Biochemist: The target is a DUF4316 domain-containing protein from Clostridium.

Target sequence: MSCENDEIQRRIDRMNEKIENANRIDEIISTTEAYTRTERHLEQHSDINEPDNIRHTKEIQEKRKRDVENLKNKIVFGETFGESEYENLLENYAATEEYIEKNSDNLDKNSLKSLKRKQENREEKMNELK

Starting minibinder: MSRFRRLSPRERRRLTREGRAFVLVLLEIMYGILSSLGVSEAEIERAARSILEAFESGRDTLADAFARARRYLRRVLA

Computed backbone of the complex, before any changes:
């Protein structure tokens, strides 16, 4: 490959990075809009909503905050500032909480204890990775 | 048919106070990104003040404040 082809490829890579960052900005703004709308809705309706719905909504809000932080880090540090172990733990934590909430009456005691221990381990790891 | 009901000054002031906290969340995010990219604190403060003043004066809605932050961030990254 010639030096001219390498320079052309570097220009393409920079252009793609600018496009990706513009998309990341759009997603940050859209996610922040959804976050603030949902916070306002919670403040206006929290006294009449079911506790389980409130908890689920707060979990979504925590994920939105995490998504915004990850997008910011990708803009600042580049694409390889990655899919962190933290984000994967958070997704697994949230999915398991939903499973427990939907199935707790049908789970035997040992299965429930095992799931709760897994959630404790995930929470400890997420706190280490903050 | 009624087209649009204008808010009273009291209602407008109440909504502005309630929305201010959300504009501040937006501006905190904008600050974090711009600071990490090396934009000076003075420049970030000027942009943030402009967005907040337009919202608090009633010239801009909450959606307008978000659009201005988006546009500024995209310009810096261009």
């Amino acid at each position: 490959m010639s030096c001219e082809n390498d320079e052309i490829q570097r220009r393409i890579d920079r252009m793609n990075e600018k496009i990706e960052n513009a998309n990341r900005i759009d997603e940050i703004i859209s996610t922040t809009e959804a976050y603030t709308r949902t916070e306002r809705h919670l403040e206006q309706h929290s006294d009449i909503n079911e506790p389980d719905n409130i908890r689920h909504t707060k979990e979504i809000q925590e994920k939105r905050k995490r998504d915004v932080e990850n997008l910011k880090n990708k803009i600042v540090f580049g694409e390889t500032f990655g899919e962190s172990e933290y984000e994967n733990l958070l997704e697994n934590y949230a999915a398991t909480e939903e499973y427990i909430e939907k199935n707790s009456d049908n789970l035997d005691k040992n299965s429930l204890k095992s799931l709760k221990r897994k959630q404790e381990n995930r929470e400890e790891k997420m706190n280490e990775l903050k | 048919m009624s087209r649009f009901r204008r808010l009273s000054p009291r209602e407008r002031r109440r909504l502005t106070r309630e929305g201010r906290a959300f504009v501040l969340v937006l501006l905190e995010i904008m600050y974090g990104i711009l600071s990490s990219l090396g934009v000076s604190e003075a420049e970030i403060e000027r942009a943030a003040r402009s967005i907040l003043e337009a919202f608090e004066s009633g010239r801009d809605t909450l959606a307008d404040a978000f659009a201005r932050a988006r546009r500024y961030l995209r310009r810096v990254l261009a």

Structural biologist: Every structure and binding outcome here is predicted rather than measured.

Biochemist: What does R70F do in the binder's third helix?

Structural biologist: Predicted binding is far weaker, so the start remains the current lead. R70 forms a salt bridge with target D26 and rests against target I29. Phenylalanine cannot pair with the acid, which may be why the variant has no reliable placement.

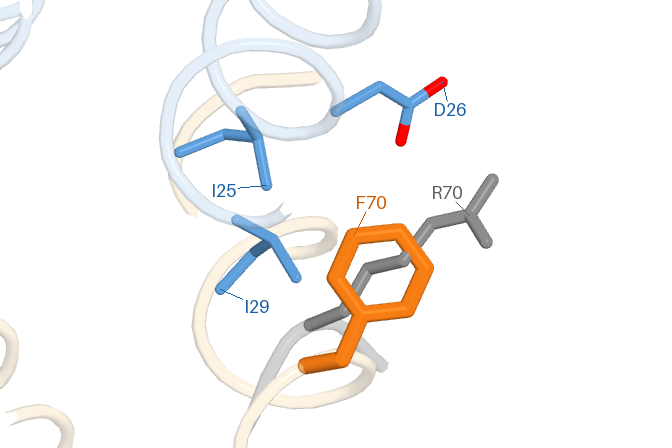
R70F is overlaid on the earlier pose, with the old side chain gray, the new one orange and target I25, D26 and I29 blue. Only one of the repeated predictions is pictured each time, with dashes for its possible hydrogen bonds; some don't hold up in repeat predictions, and the text doesn't count them.

Biochemist: And L26Y+L77S, in helices 1 and 3?

Structural biologist: The pair badly underperforms in silico. Binder L26 only grazes target I29 and T32, while L77 sits against target I25 and I75. The variant's binding mode is uncertain, and either added bulk or lost hydrophobic contact could be responsible.

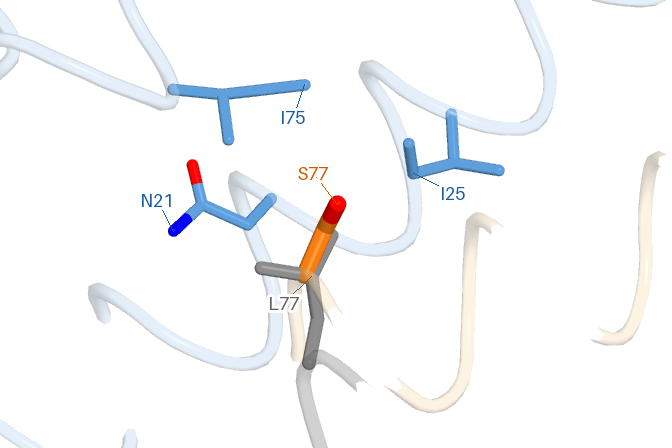
L77S is superimposed on the earlier pose near target N21, I25 and I75.

Biochemist: How about L26N+F66H?

Structural biologist: The calculation disfavors it and finds no dependable pose. F66, in binder helix 3, lies across target I29, T32 and E33. Both substitutions bring polar groups toward the same partly hydrophobic patch, a plausible cost that I cannot assign to either alone.

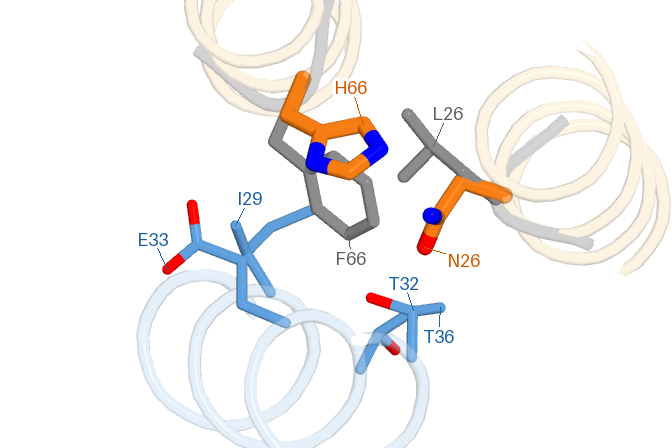
L26N+F66H is laid onto the earlier pose beside target I29, T32, E33 and T36.

Biochemist: What happens with G32D+S36K in helix 1?

Structural biologist: Predicted binding is about the same, and neither is kept. Binder G32 brushes target K72, whereas D32 makes a salt bridge to it but also approaches the negative target E69, so attraction and repulsion may cancel. Binder K36 touches target V76, as the serine does.

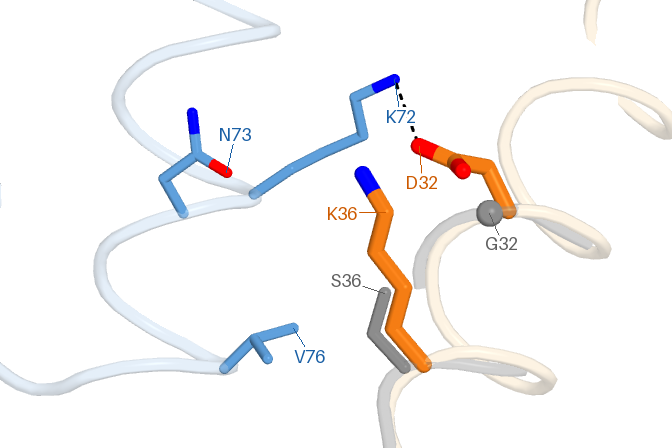
G32D+S36K appears with target K72, N73 and V76.

Biochemist: And L15F, earlier in that helix?

Structural biologist: It makes little computed difference, so the current lead stands. The leucine skims target R40, and the phenylalanine finds no lasting partner, suggesting a peripheral position.

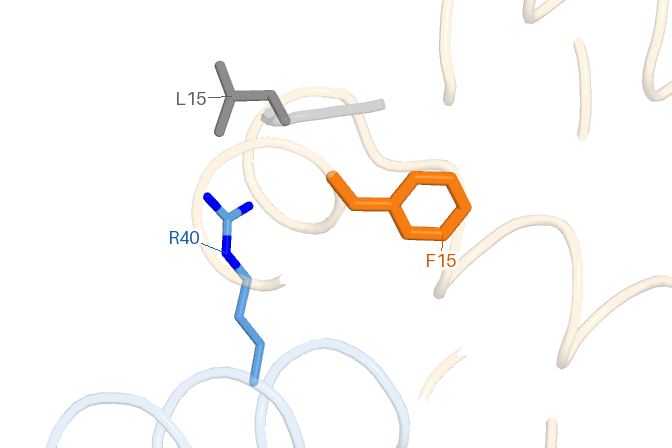
L15F is shown with target R40.

Biochemist: What about I29V in binder helix 1?

Structural biologist: It outperforms the start in silico and becomes the current lead. The isoleucine presses against target T32 and V68; valine, one carbon smaller, only lightly meets those and target I28. Binder F22 also gains contact with target R37. Perhaps less bulk lets the helix settle more comfortably, though the contacts do not establish that.

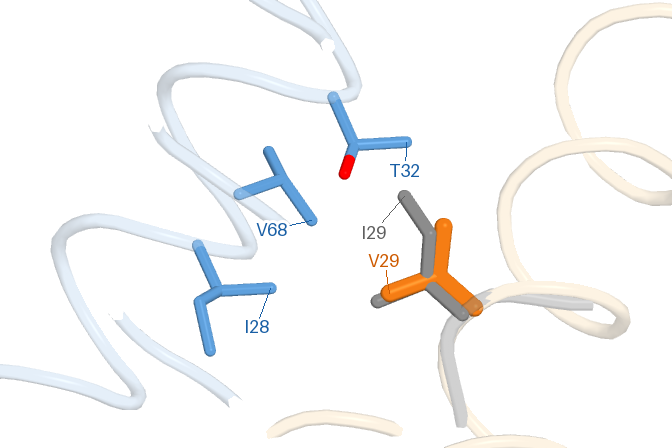
I29V is shown near target I28, T32 and V68, with the old binder overlaid on the new pose.

Biochemist: With V29 in place, how does F22L fare?

Structural biologist: It comes out level in the calculation and is not adopted. The helix 1 phenylalanine covers target T36, R37 and R40. Leucine retains only T36, which binder V25 now also meets. The aromatic ring seems dispensable.

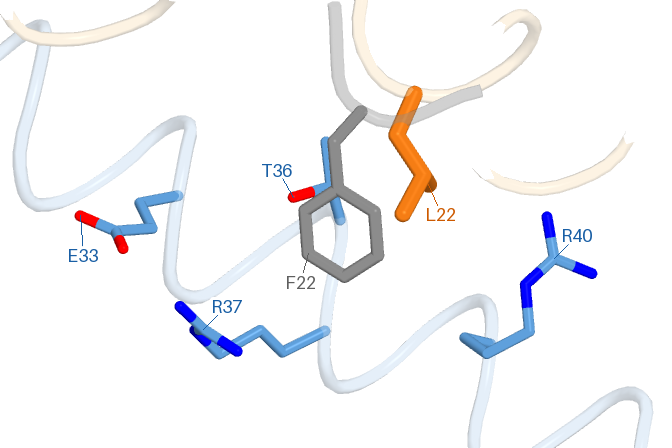
F22L appears beside target E33, T36, R37 and R40.

Biochemist: What does L73K do in helix 3?

Structural biologist: It is expected to hurt greatly. L73 nestles against target I25, and the lysine variant cannot be placed with confidence. Burying a charge against that hydrophobic side chain is probably costly.

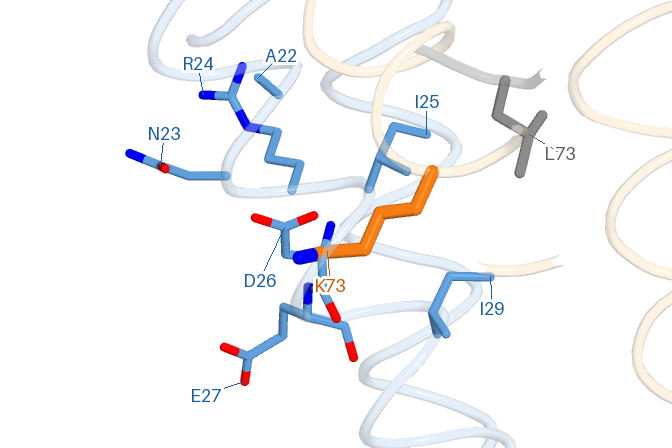
L73K is overlaid on the earlier pose, with target residues including A22, I25, D26 and I29.

Biochemist: And G32I?

Structural biologist: The calculation strongly disfavors it. Isoleucine leans on target K72, which the glycine scarcely reaches, but binder E18 loses its salt bridge to target R40. Since aspartate is tolerated here alongside S36K, the trouble may be branched, nonpolar bulk rather than having a side chain at all.

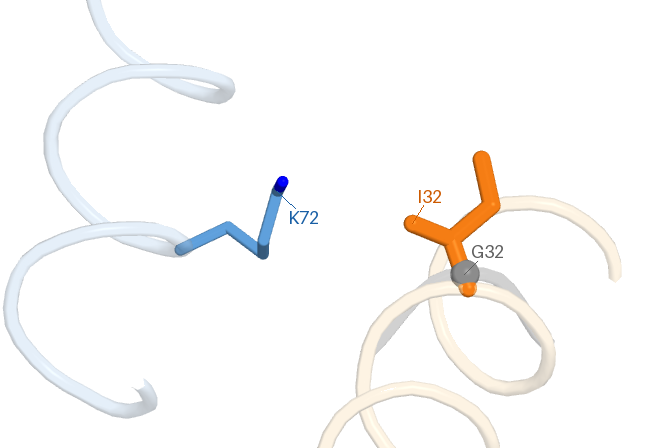
G32I is drawn with target K72.

Biochemist: This round combines S36G+R74K. What follows?

Structural biologist: Predicted binding is stronger, and both join V29 in the current lead. In helix 1, G36 gives up the serine's contact with target V76 but keeps a backbone hydrogen bond to target N121. In helix 3, K74 preserves the arginine's salt bridge to target D26 and contact with I25, adding target A22.

Elsewhere, binder V25 and V29 gain contacts with target T36 and V68 respectively, and binder G38 gains a backbone hydrogen bond to target R117, while binder F22 leaves target R37. The overall fit may be closer, but neither substitution can take sole credit.

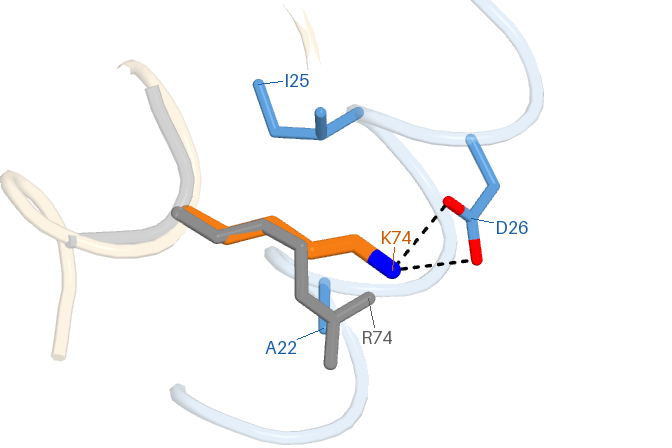
R74K is shown with target A22, I25 and D26.

Biochemist: What about L37G, at the end of helix 1?

Structural biologist: It underperforms by a wide margin in silico. Leucine lies against target I75 and V76, whereas glycine merely brushes target V76, S114 and K118. The binder shifts, its V25 leaving target Y35 and T36 and its V29 leaving target V68. L37 looks like a hydrophobic anchor for the helix.

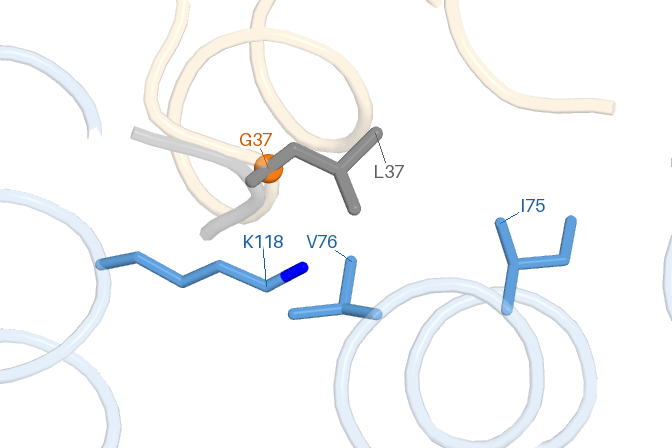
L37G appears with target I75, V76 and K118.

Biochemist: How does F66N compare?

Structural biologist: Binding is predicted to weaken. Asparagine exchanges the ring's contacts with target I29, T32 and E33 for a hydrogen bond to E33. Helix 1 gains contacts with target T32, E33 and I75 but loses others with Y35, T36 and R40. A small polar group apparently cannot replace that broad packing surface.

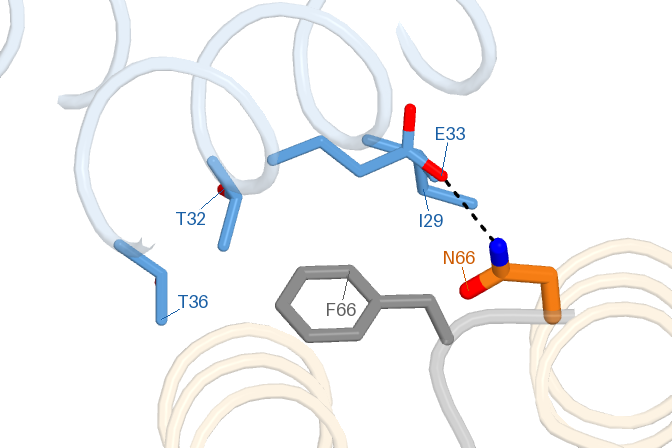
F66N is drawn beside target I29, T32, E33 and T36.

Biochemist: And E43F, in binder helix 2?

Structural biologist: That is expected to hurt. Neither side chain touches the target consistently. Binder L77 gains target N21, while binder V25 loses target Y35 and binder G38 loses its hydrogen bond to target R117. The local contacts do not explain these changes.

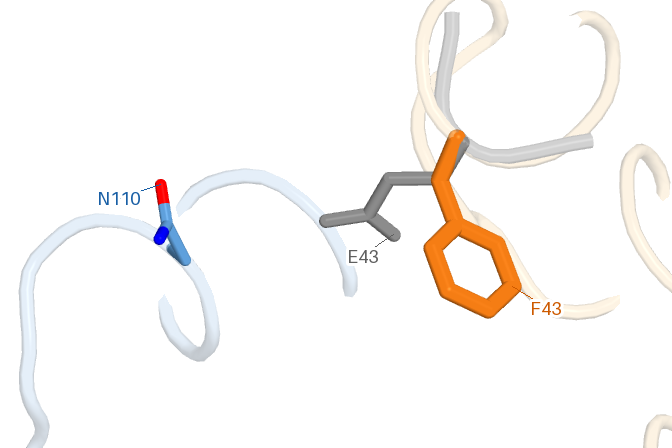
E43F is shown with target N110.

Biochemist: What does F22D give?

Structural biologist: It is favored by the calculation and enters the current lead. Aspartate maintains the phenylalanine's contacts with target T36 and R40, adding a hydrogen bond to the former and a salt bridge to the latter. Given leucine's neutral result, the benefit probably comes from matching those polar groups rather than simply removing the ring.

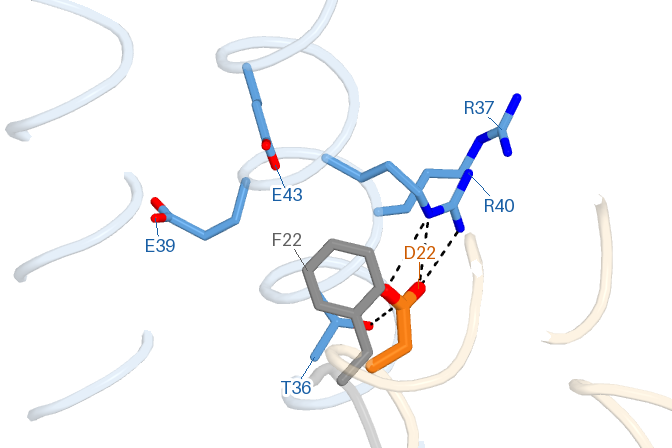
F22D appears among target T36, R37, E39, R40 and E43.

Biochemist: And S40A, in the loop after helix 1?

Structural biologist: The prediction hardly moves, so serine stays. Both residues just skim target R117, suggesting the hydroxyl contributes little.

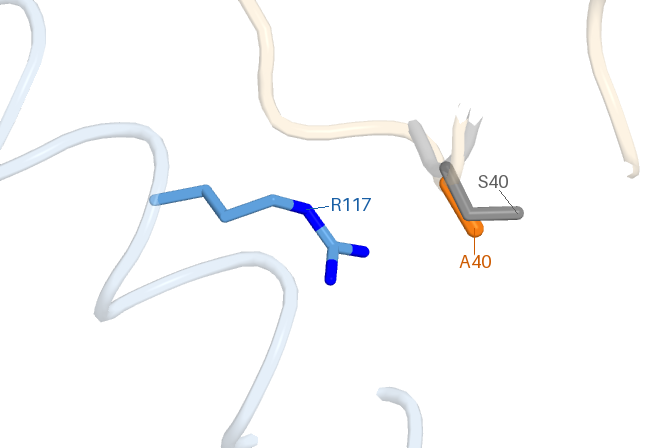
S40A is drawn beside target R117.

Biochemist: How about L77I, near the binder's C terminus?

Structural biologist: It roughly ties in silico, and leucine is retained. Contact moves from target I25 and I75 to target N21 and A22, so this position may offer a hydrophobic residue alternative resting places.

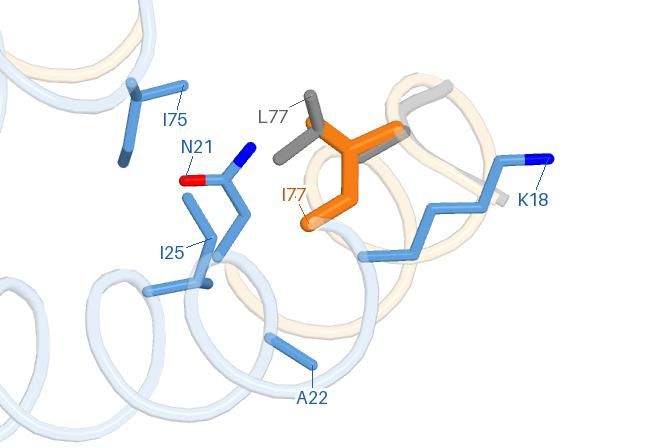
L77I is shown with target K18, N21, A22, I25 and I75.

Biochemist: What happens with I33R+L73I?

Structural biologist: Predicted binding is much weaker, with no trustworthy pose. In the current lead, I33 on helix 1 contacts target I28 and K72, and L73 meets target I25. Arginine might repel K72, and isoleucine's branching might fit I25 poorly; this round cannot separate the two.

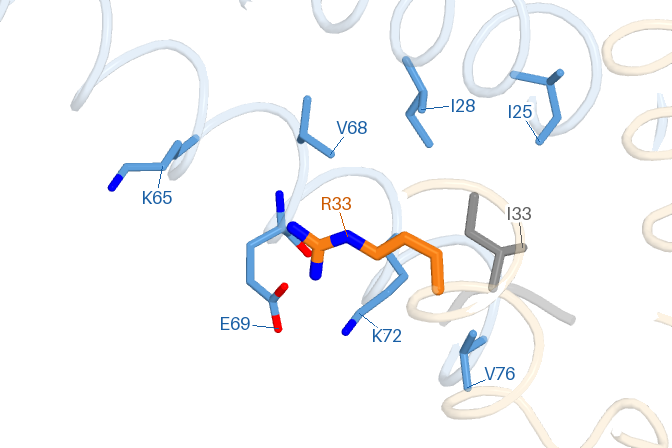
I33R is superimposed on the earlier pose, with target residues including I28, V68, E69 and K72.

Biochemist: Which design ranks highest overall?

Structural biologist: The one carrying F22D+I29V+S36G+R74K. It far outperforms the start in silico, and its interface is confidently predicted.

Final sequence: MSRFRRLSPRERRRLTREGRADVLVLLEVMYGILSGLGVSEAEIERAARSILEAFESGRDTLADAFARARRYLKRVLA

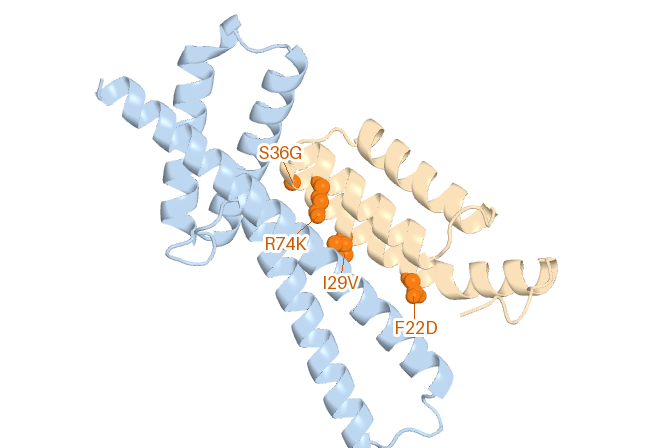
The whole final complex shows the target in pale blue and the binder in pale orange, with side chains that differ from the start as orange spheres.

Biochemist: So what does this target want from a binder?

Structural biologist: The predictions favor hydrophobic contacts from helices 1 and 3: binder L37 against target I75 and V76, binder F66 across target I29, T32 and E33, and binder L73 against target I25. Binder V25, I33 and L77 extend that surface, and valine is preferred to isoleucine at binder position 29.

They also favor complementary charges, with binder D22 facing target R40 and binder R70 and K74 facing target D26. Backbone hydrogen bonds tie binder S35, G36 and G38 to target N121 and R117, although the benefit of G36 and K74 is seen only as a pair.

On the binder, the calculations argue against removing the side chain at 37, placing a small polar residue at 66, replacing the charge at 70 with a ring, or introducing lysine at 73, isoleucine at 32 or phenylalanine at 43.